# Tuning a helical minibinder against Dps

The site on Dps, the DNA starvation/stationary phase protection protein of a Dehalococcoidia bacterium, is a mostly helical surface where hydrophobic side chains lie among acidic and basic ones. A binder has to cover the greasy patches without leaving the neighbouring charges buried and unpaired. All structures and outcomes here are computed predictions, and none is a measurement.

The target sequence: MVTKTEILTAPVGALAAGRRAEIIAELNTNLAYLTDLHVSAKQAHWNVHGPNFVGLHGLFDTITFAARDYADLVAERVLALRGTAHGTIADVASMEEIRPFPTDEHGWEELTRAVRDRLITAAERMRLSATSTDDEQVTQDIYIEVIRGLEKWAWMLEAHLS

The 80-residue starting binder: GMSEEKLKALIKMIEKSIKEDKRKIRRYKKEINDPDASPDEKKYARRAYKLDERMLKSDEAFLKILKKELKAQQEERKKS

The binder meets the target mainly through two helices. Each round mutates the best design so far, called the reference, and is compared with it.

## 1. Position 51

Changing leucine 51 to isoleucine, in the binder's second helix, improves the modelled interface. Isoleucine keeps leucine's contacts with target Asp69 and Tyr70 and adds Leu73, so its branching may suit this patch better. Binder Arg47 also reaches Leu73, and binder Ser17 gains a hydrogen bond to target Lys152. The mutation is carried forward.

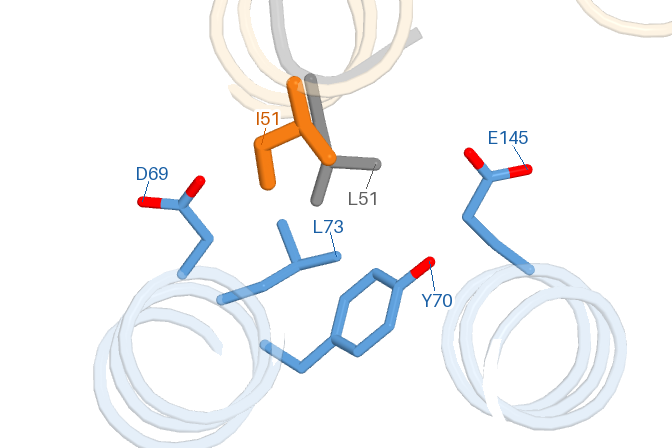
Leucine 51 (gray) to isoleucine (orange), with target Asp69, Tyr70, Leu73 and Glu145 in blue. Only one of the repeated predictions is pictured each time, with dashes for its possible hydrogen bonds; some don't hold up in repeat predictions, and the text doesn't count them.

## 2. Position 20

With glutamate 20 to asparagine, in the first helix, the design scores below the reference. Glutamate lies against target Arg148, which asparagine only grazes. A shorter, neutral side chain is probably a poorer neighbour for arginine, and Glu20 stays.

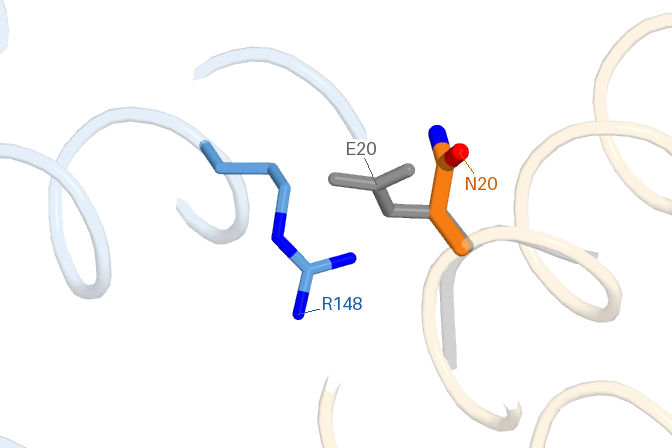
Glutamate 20 to asparagine, beside target Arg148.

## 3. Positions 10, 44 and 54

Combining leucine 10 to methionine, tyrosine 44 to phenylalanine and arginine 54 to lysine makes the modelled interface deteriorate sharply. In the reference, binder Leu10 rests on target Met156 and Ala159, and binder Arg54 pairs with target Asp69. Binder Tyr44 covers target Leu73, Val138 and Ile142 while hydrogen-bonding to Asp141. The variant has no reliable placement, and this round cannot apportion the loss. All three mutations are dropped.

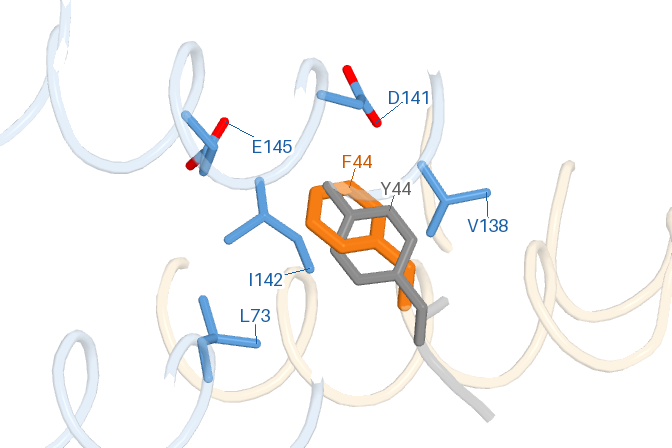
Tyrosine 44 to phenylalanine, with target Leu73, Val138, Asp141, Ile142 and Glu145.

## 4. Position 28

Mutating tyrosine 28 to valine, in the first helix, puts the design far below the reference. The model can no longer position the binder with confidence. Tyrosine only brushes target Asp141 and Glu145, so its contacts do not explain so large a loss. Tyr28 is retained.

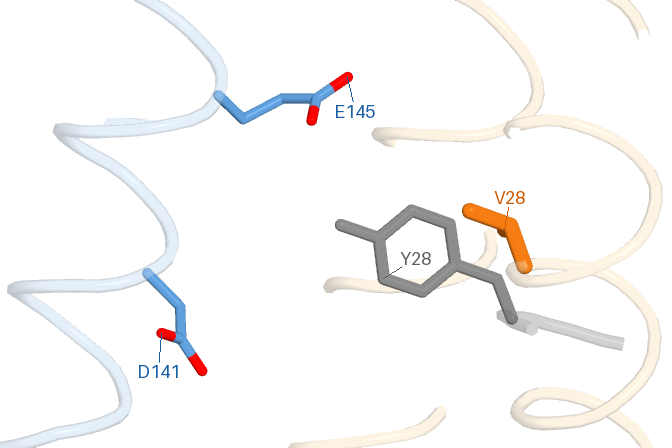
Tyrosine 28 to valine, near target Asp141 and Glu145.

## 5. Position 44

On its own, tyrosine 44 to phenylalanine scores far below the reference. Again no trustworthy complex emerges, so this mutation alone could account for round 3. Phenylalanine keeps the ring but lacks the hydroxyl, which suggests that this reference depends on the hydrogen bond to target Asp141. The reference is unchanged.

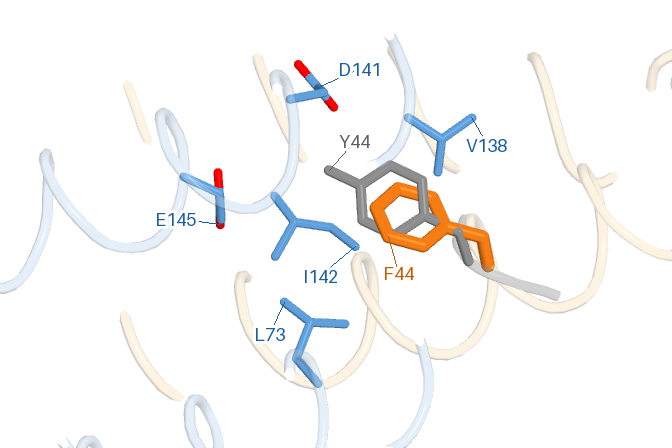
Tyrosine 44 to phenylalanine, laid onto the earlier design's pose, with target Leu73, Val138, Asp141, Ile142 and Glu145.

## 6. Position 58

The modelled interface deteriorates severely with serine 58 to lysine, in the second helix. Serine makes only glancing contact with target Thr62, and the lysine variant's placement is too uncertain to read. There may be no room for a long, charged side chain here. Ser58 stays.

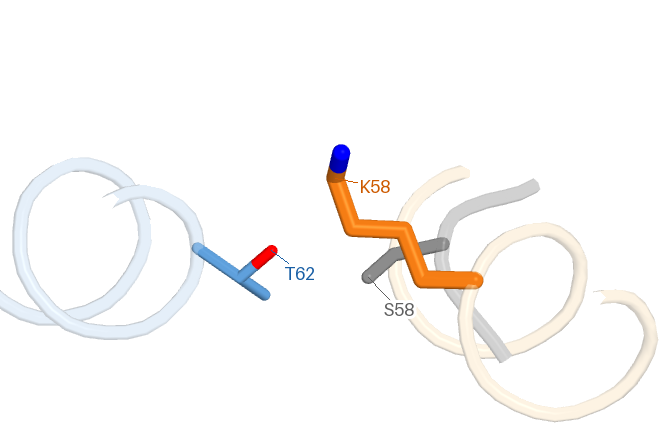
Serine 58 to lysine, next to target Thr62.

## 7. Positions 13, 43 and 44

Together, methionine 13 to phenylalanine, lysine 43 to tyrosine and tyrosine 44 to phenylalanine score above the reference. Binder Phe13 keeps methionine's contacts with target Trp155 and Met156 and adds Lys152. Where lysine had no stable partner, binder Tyr43 lies across target Val2, Thr3, Lys4 and Ile7 and hydrogen-bonds to Glu76.

Binder Phe44 gives up target Asp141, keeps Leu73, Val138 and Ile142, and gains Glu76, Arg77 and Ala80. Elsewhere, binder Arg27 loses its salt bridge to target Asp141, and binder Phe62 leaves target Leu59 and Thr62. Phenylalanine at 44, so costly alone, is accommodated here, perhaps because the neighbouring tyrosine supplies another anchor. No single mutation can be credited from this round, and all three are carried forward.

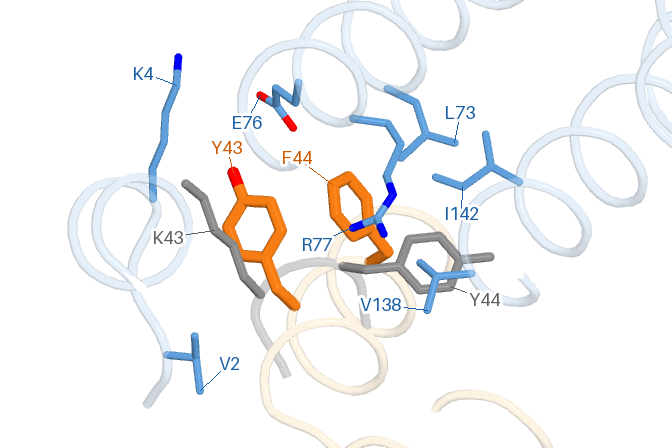
Tyrosine 44 to phenylalanine and lysine 43 to tyrosine, with target Val2, Lys4, Leu73, Glu76, Arg77, Val138 and Ile142.

## 8. Position 48

The modelled interface improves with alanine 48 to leucine, one helical turn from binder Phe44. Alanine scarcely reaches target Glu145, whereas leucine sits against both it and Leu73, plausibly filling a gap. Binder Arg27 regains target Asp141, although binder Ser17, Lys24 and Tyr28 lose contacts with target Lys152, Arg148 and Glu145, respectively. This design becomes the reference.

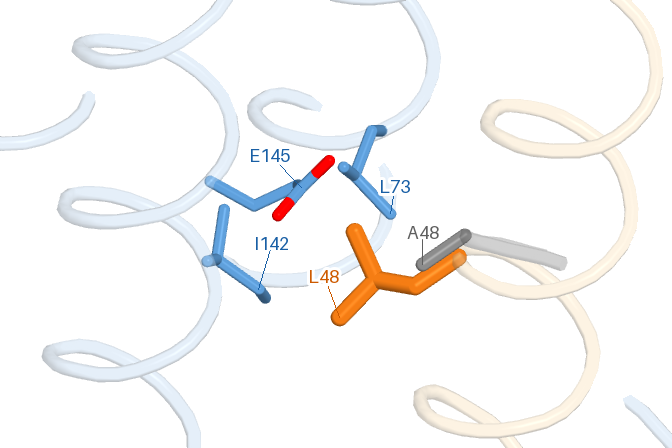
Alanine 48 to leucine, among target Leu73, Ile142 and Glu145.

## 9. Position 43

Reverting tyrosine 43 to lysine leaves the design far below the reference. Lysine loses the ring's contacts with the target's N-terminal segment and the hydrogen bond to Glu76, which it now merely skims. Binder Lys42 and Arg46 also let go of target Val2 and Met1. This isolates Tyr43 as an important part of the round 7 combination, and it stays.

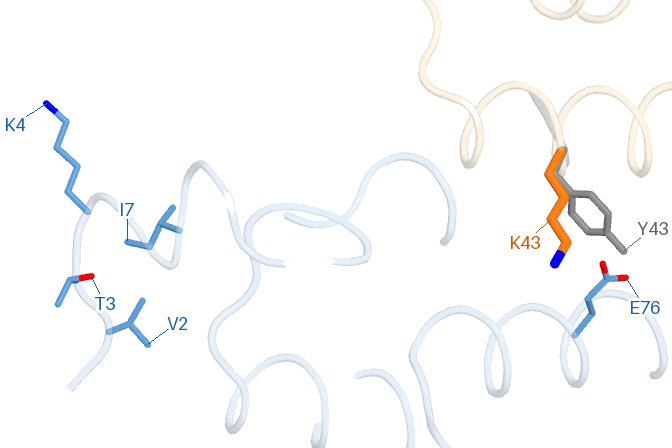
Tyrosine 43 to lysine, with target Val2, Thr3, Lys4, Ile7 and Glu76.

## 10. Position 51

For isoleucine 51 to tyrosine, the modelled interface deteriorates. Tyrosine leaves target Asp69 and Leu73 to lie against Tyr70 and Glu145, hydrogen-bonding to the backbone of Glu145 and Gly149. Farther off, binder Leu10 and Phe13 lose target Ala159 and Met156. The bulky ring may shift the binder at a cost its hydrogen bonds cannot repay. Ile51 is kept.

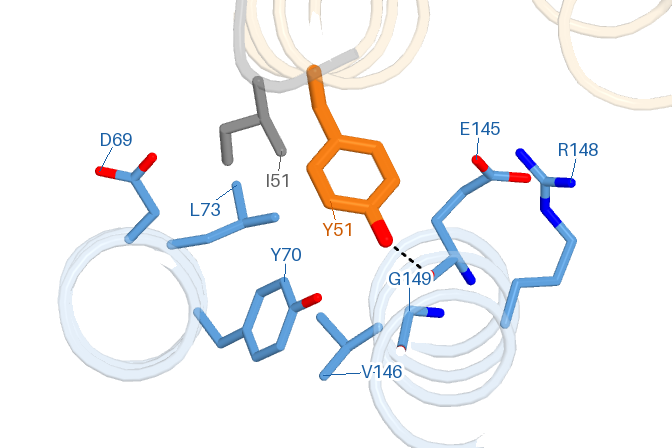
Isoleucine 51 to tyrosine, with target Asp69, Tyr70, Leu73, Glu145 and Gly149.

## 11. Positions 43, 46 and 55

The combination of tyrosine 43 to valine, arginine 46 to glutamate and methionine 55 to arginine scores below the reference. Binder Val43 and Glu46 make no lasting contact, giving up the target's N-terminal segment. Binder Arg55 trades methionine's packing on target Lys152 for a hydrogen bond to Tyr70 and a salt bridge to Glu145, but brings its charge close to Arg148 and Lys152. Losing Tyr43 is a likely contributor given round 9, though the effects cannot be separated. None is adopted.

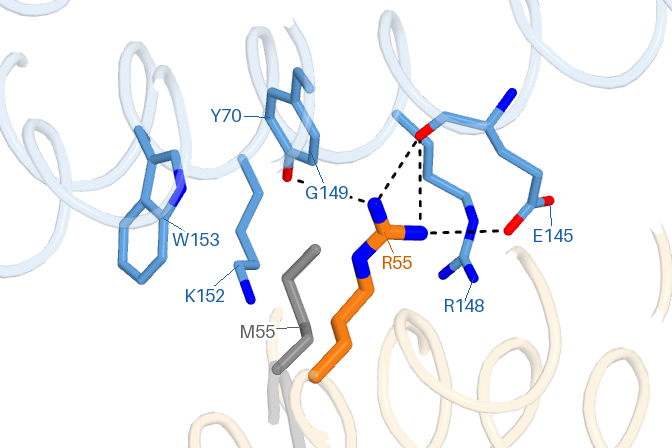
Methionine 55 to arginine, with target Tyr70, Glu145, Arg148 and Lys152.

## 12. Position 28

With tyrosine 28 to arginine, the design scores about level with the reference. Tyrosine hardly meets target Glu145, while arginine forms salt bridges to it and Asp141. These may be offset as binder Leu48 and Ile51 lose target Leu73 and Asp69, respectively. Alongside the valine result, on an earlier reference, this hints that the position prefers a long side chain with a polar end. Tyr28 stays.

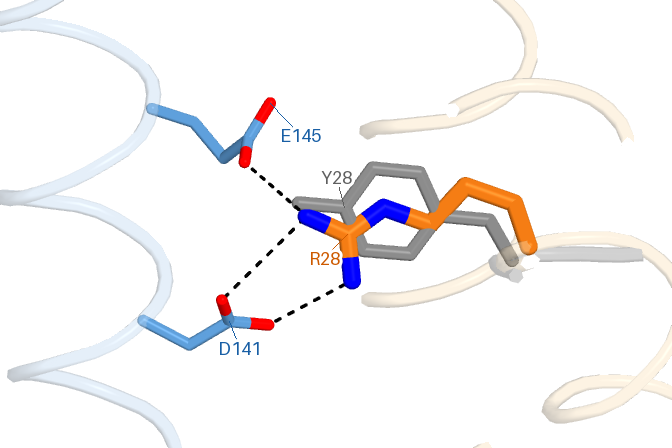
Tyrosine 28 to arginine, facing target Asp141 and Glu145.

## 13. Position 58

Changing serine 58 to valine leaves the modelled interface essentially unchanged. Valine settles against target Trp153, which serine only grazes, while binder Phe13 loses target Met156. Taken with the lysine result, this suggests that small, neutral side chains fit here. The mutation is not kept.

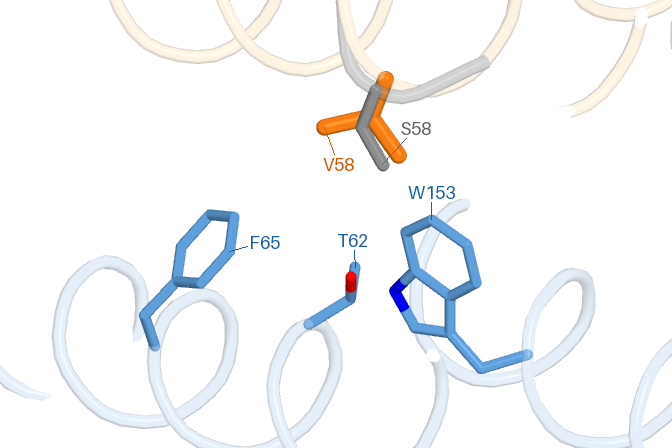
Serine 58 to valine, with target Thr62, Phe65 and Trp153.

## 14. Position 46

Arginine 46 to lysine, in the second helix, makes no appreciable difference. Both long, basic side chains rest on target Met1, so the contact is preserved. The reference keeps arginine.

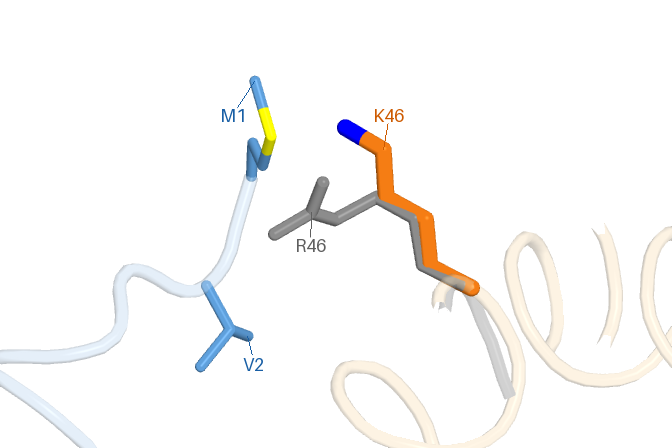
Arginine 46 to lysine, beside target Met1 and Val2.

## 15. Position 46

With arginine 46 to glycine, the design scores on a par with the reference. The contact with target Met1 disappears, while binder Phe44 picks up target Ile7. The Met1 contact therefore seems dispensable, but the mutation brings no gain and is dropped.

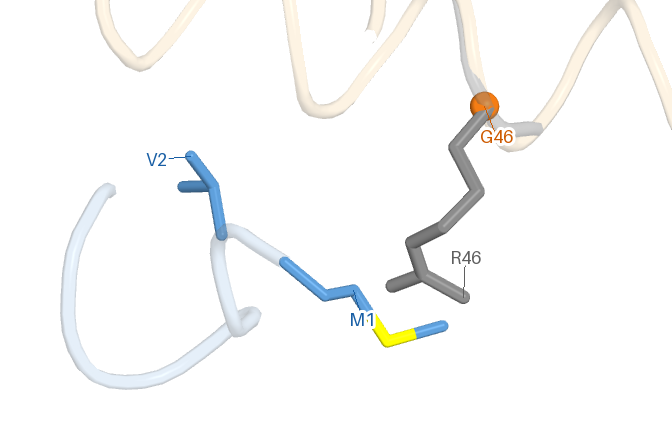
Arginine 46 to glycine, near target Met1 and Val2.

## 16. Position 39

The modelled interface holds steady with proline 39 to alanine, near the start of the second helix. Either residue touches target Val2, so the proline ring appears unnecessary for that contact. The reference stands.

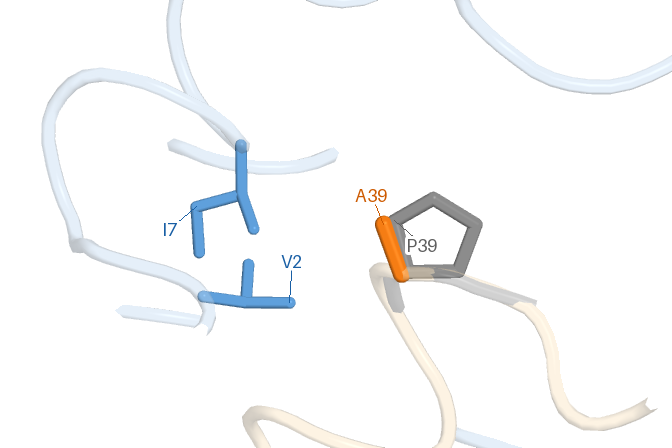
Proline 39 to alanine, with target Val2 and Ile7.

## What this target wants from a binder

The best design comes from round 8 and carries Phe13, Tyr43, Phe44, Leu48 and Ile51. It scores far above the start, and its interface is predicted with confidence.

The final sequence: GMSEEKLKALIKFIEKSIKEDKRKIRRYKKEINDPDASPDEKYFARRLYKIDERMLKSDEAFLKILKKELKAQQEERKKS

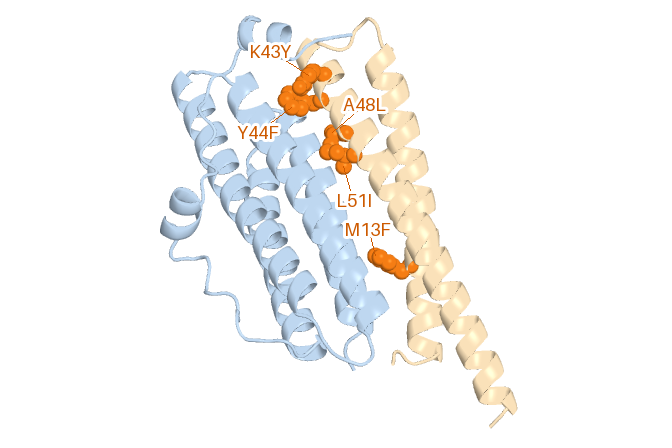
The final complex, with the target pale blue, the binder pale orange and the side chains that differ from the start as orange spheres.

The predictions favor a hydrophobic stripe along the binder's second helix, with Phe44, Leu48 and a compact, branched Ile51 converging on target Leu73. Beside it they favor tyrosine at 43, joining the target's N-terminal segment to Glu76. A second cluster, binder Leu10, Phe13, Ile14 and Phe62, gathers around target Met156, although the individual contributions are untested.

Complementary charges border these patches in the model. Binder Lys24, Arg27, Arg47 and Arg54 meet target Glu145, Asp141, Asp72/Glu76 and Asp69, respectively. Binder Asp21 and Asp52 pair with target Arg148, Asp40 with Arg77, and Asp59 with Lys152.

The predictions disfavor asparagine in place of binder Glu20, valine at 28, tyrosine at 51 and lysine at 58. They also disfavor phenylalanine at 44 with lysine at 43, so those positions are best judged together. Positions 39 and 46 tolerate the single substitutions tried, and extra salt bridges or hydrogen bonds do not by themselves improve the modelled interface.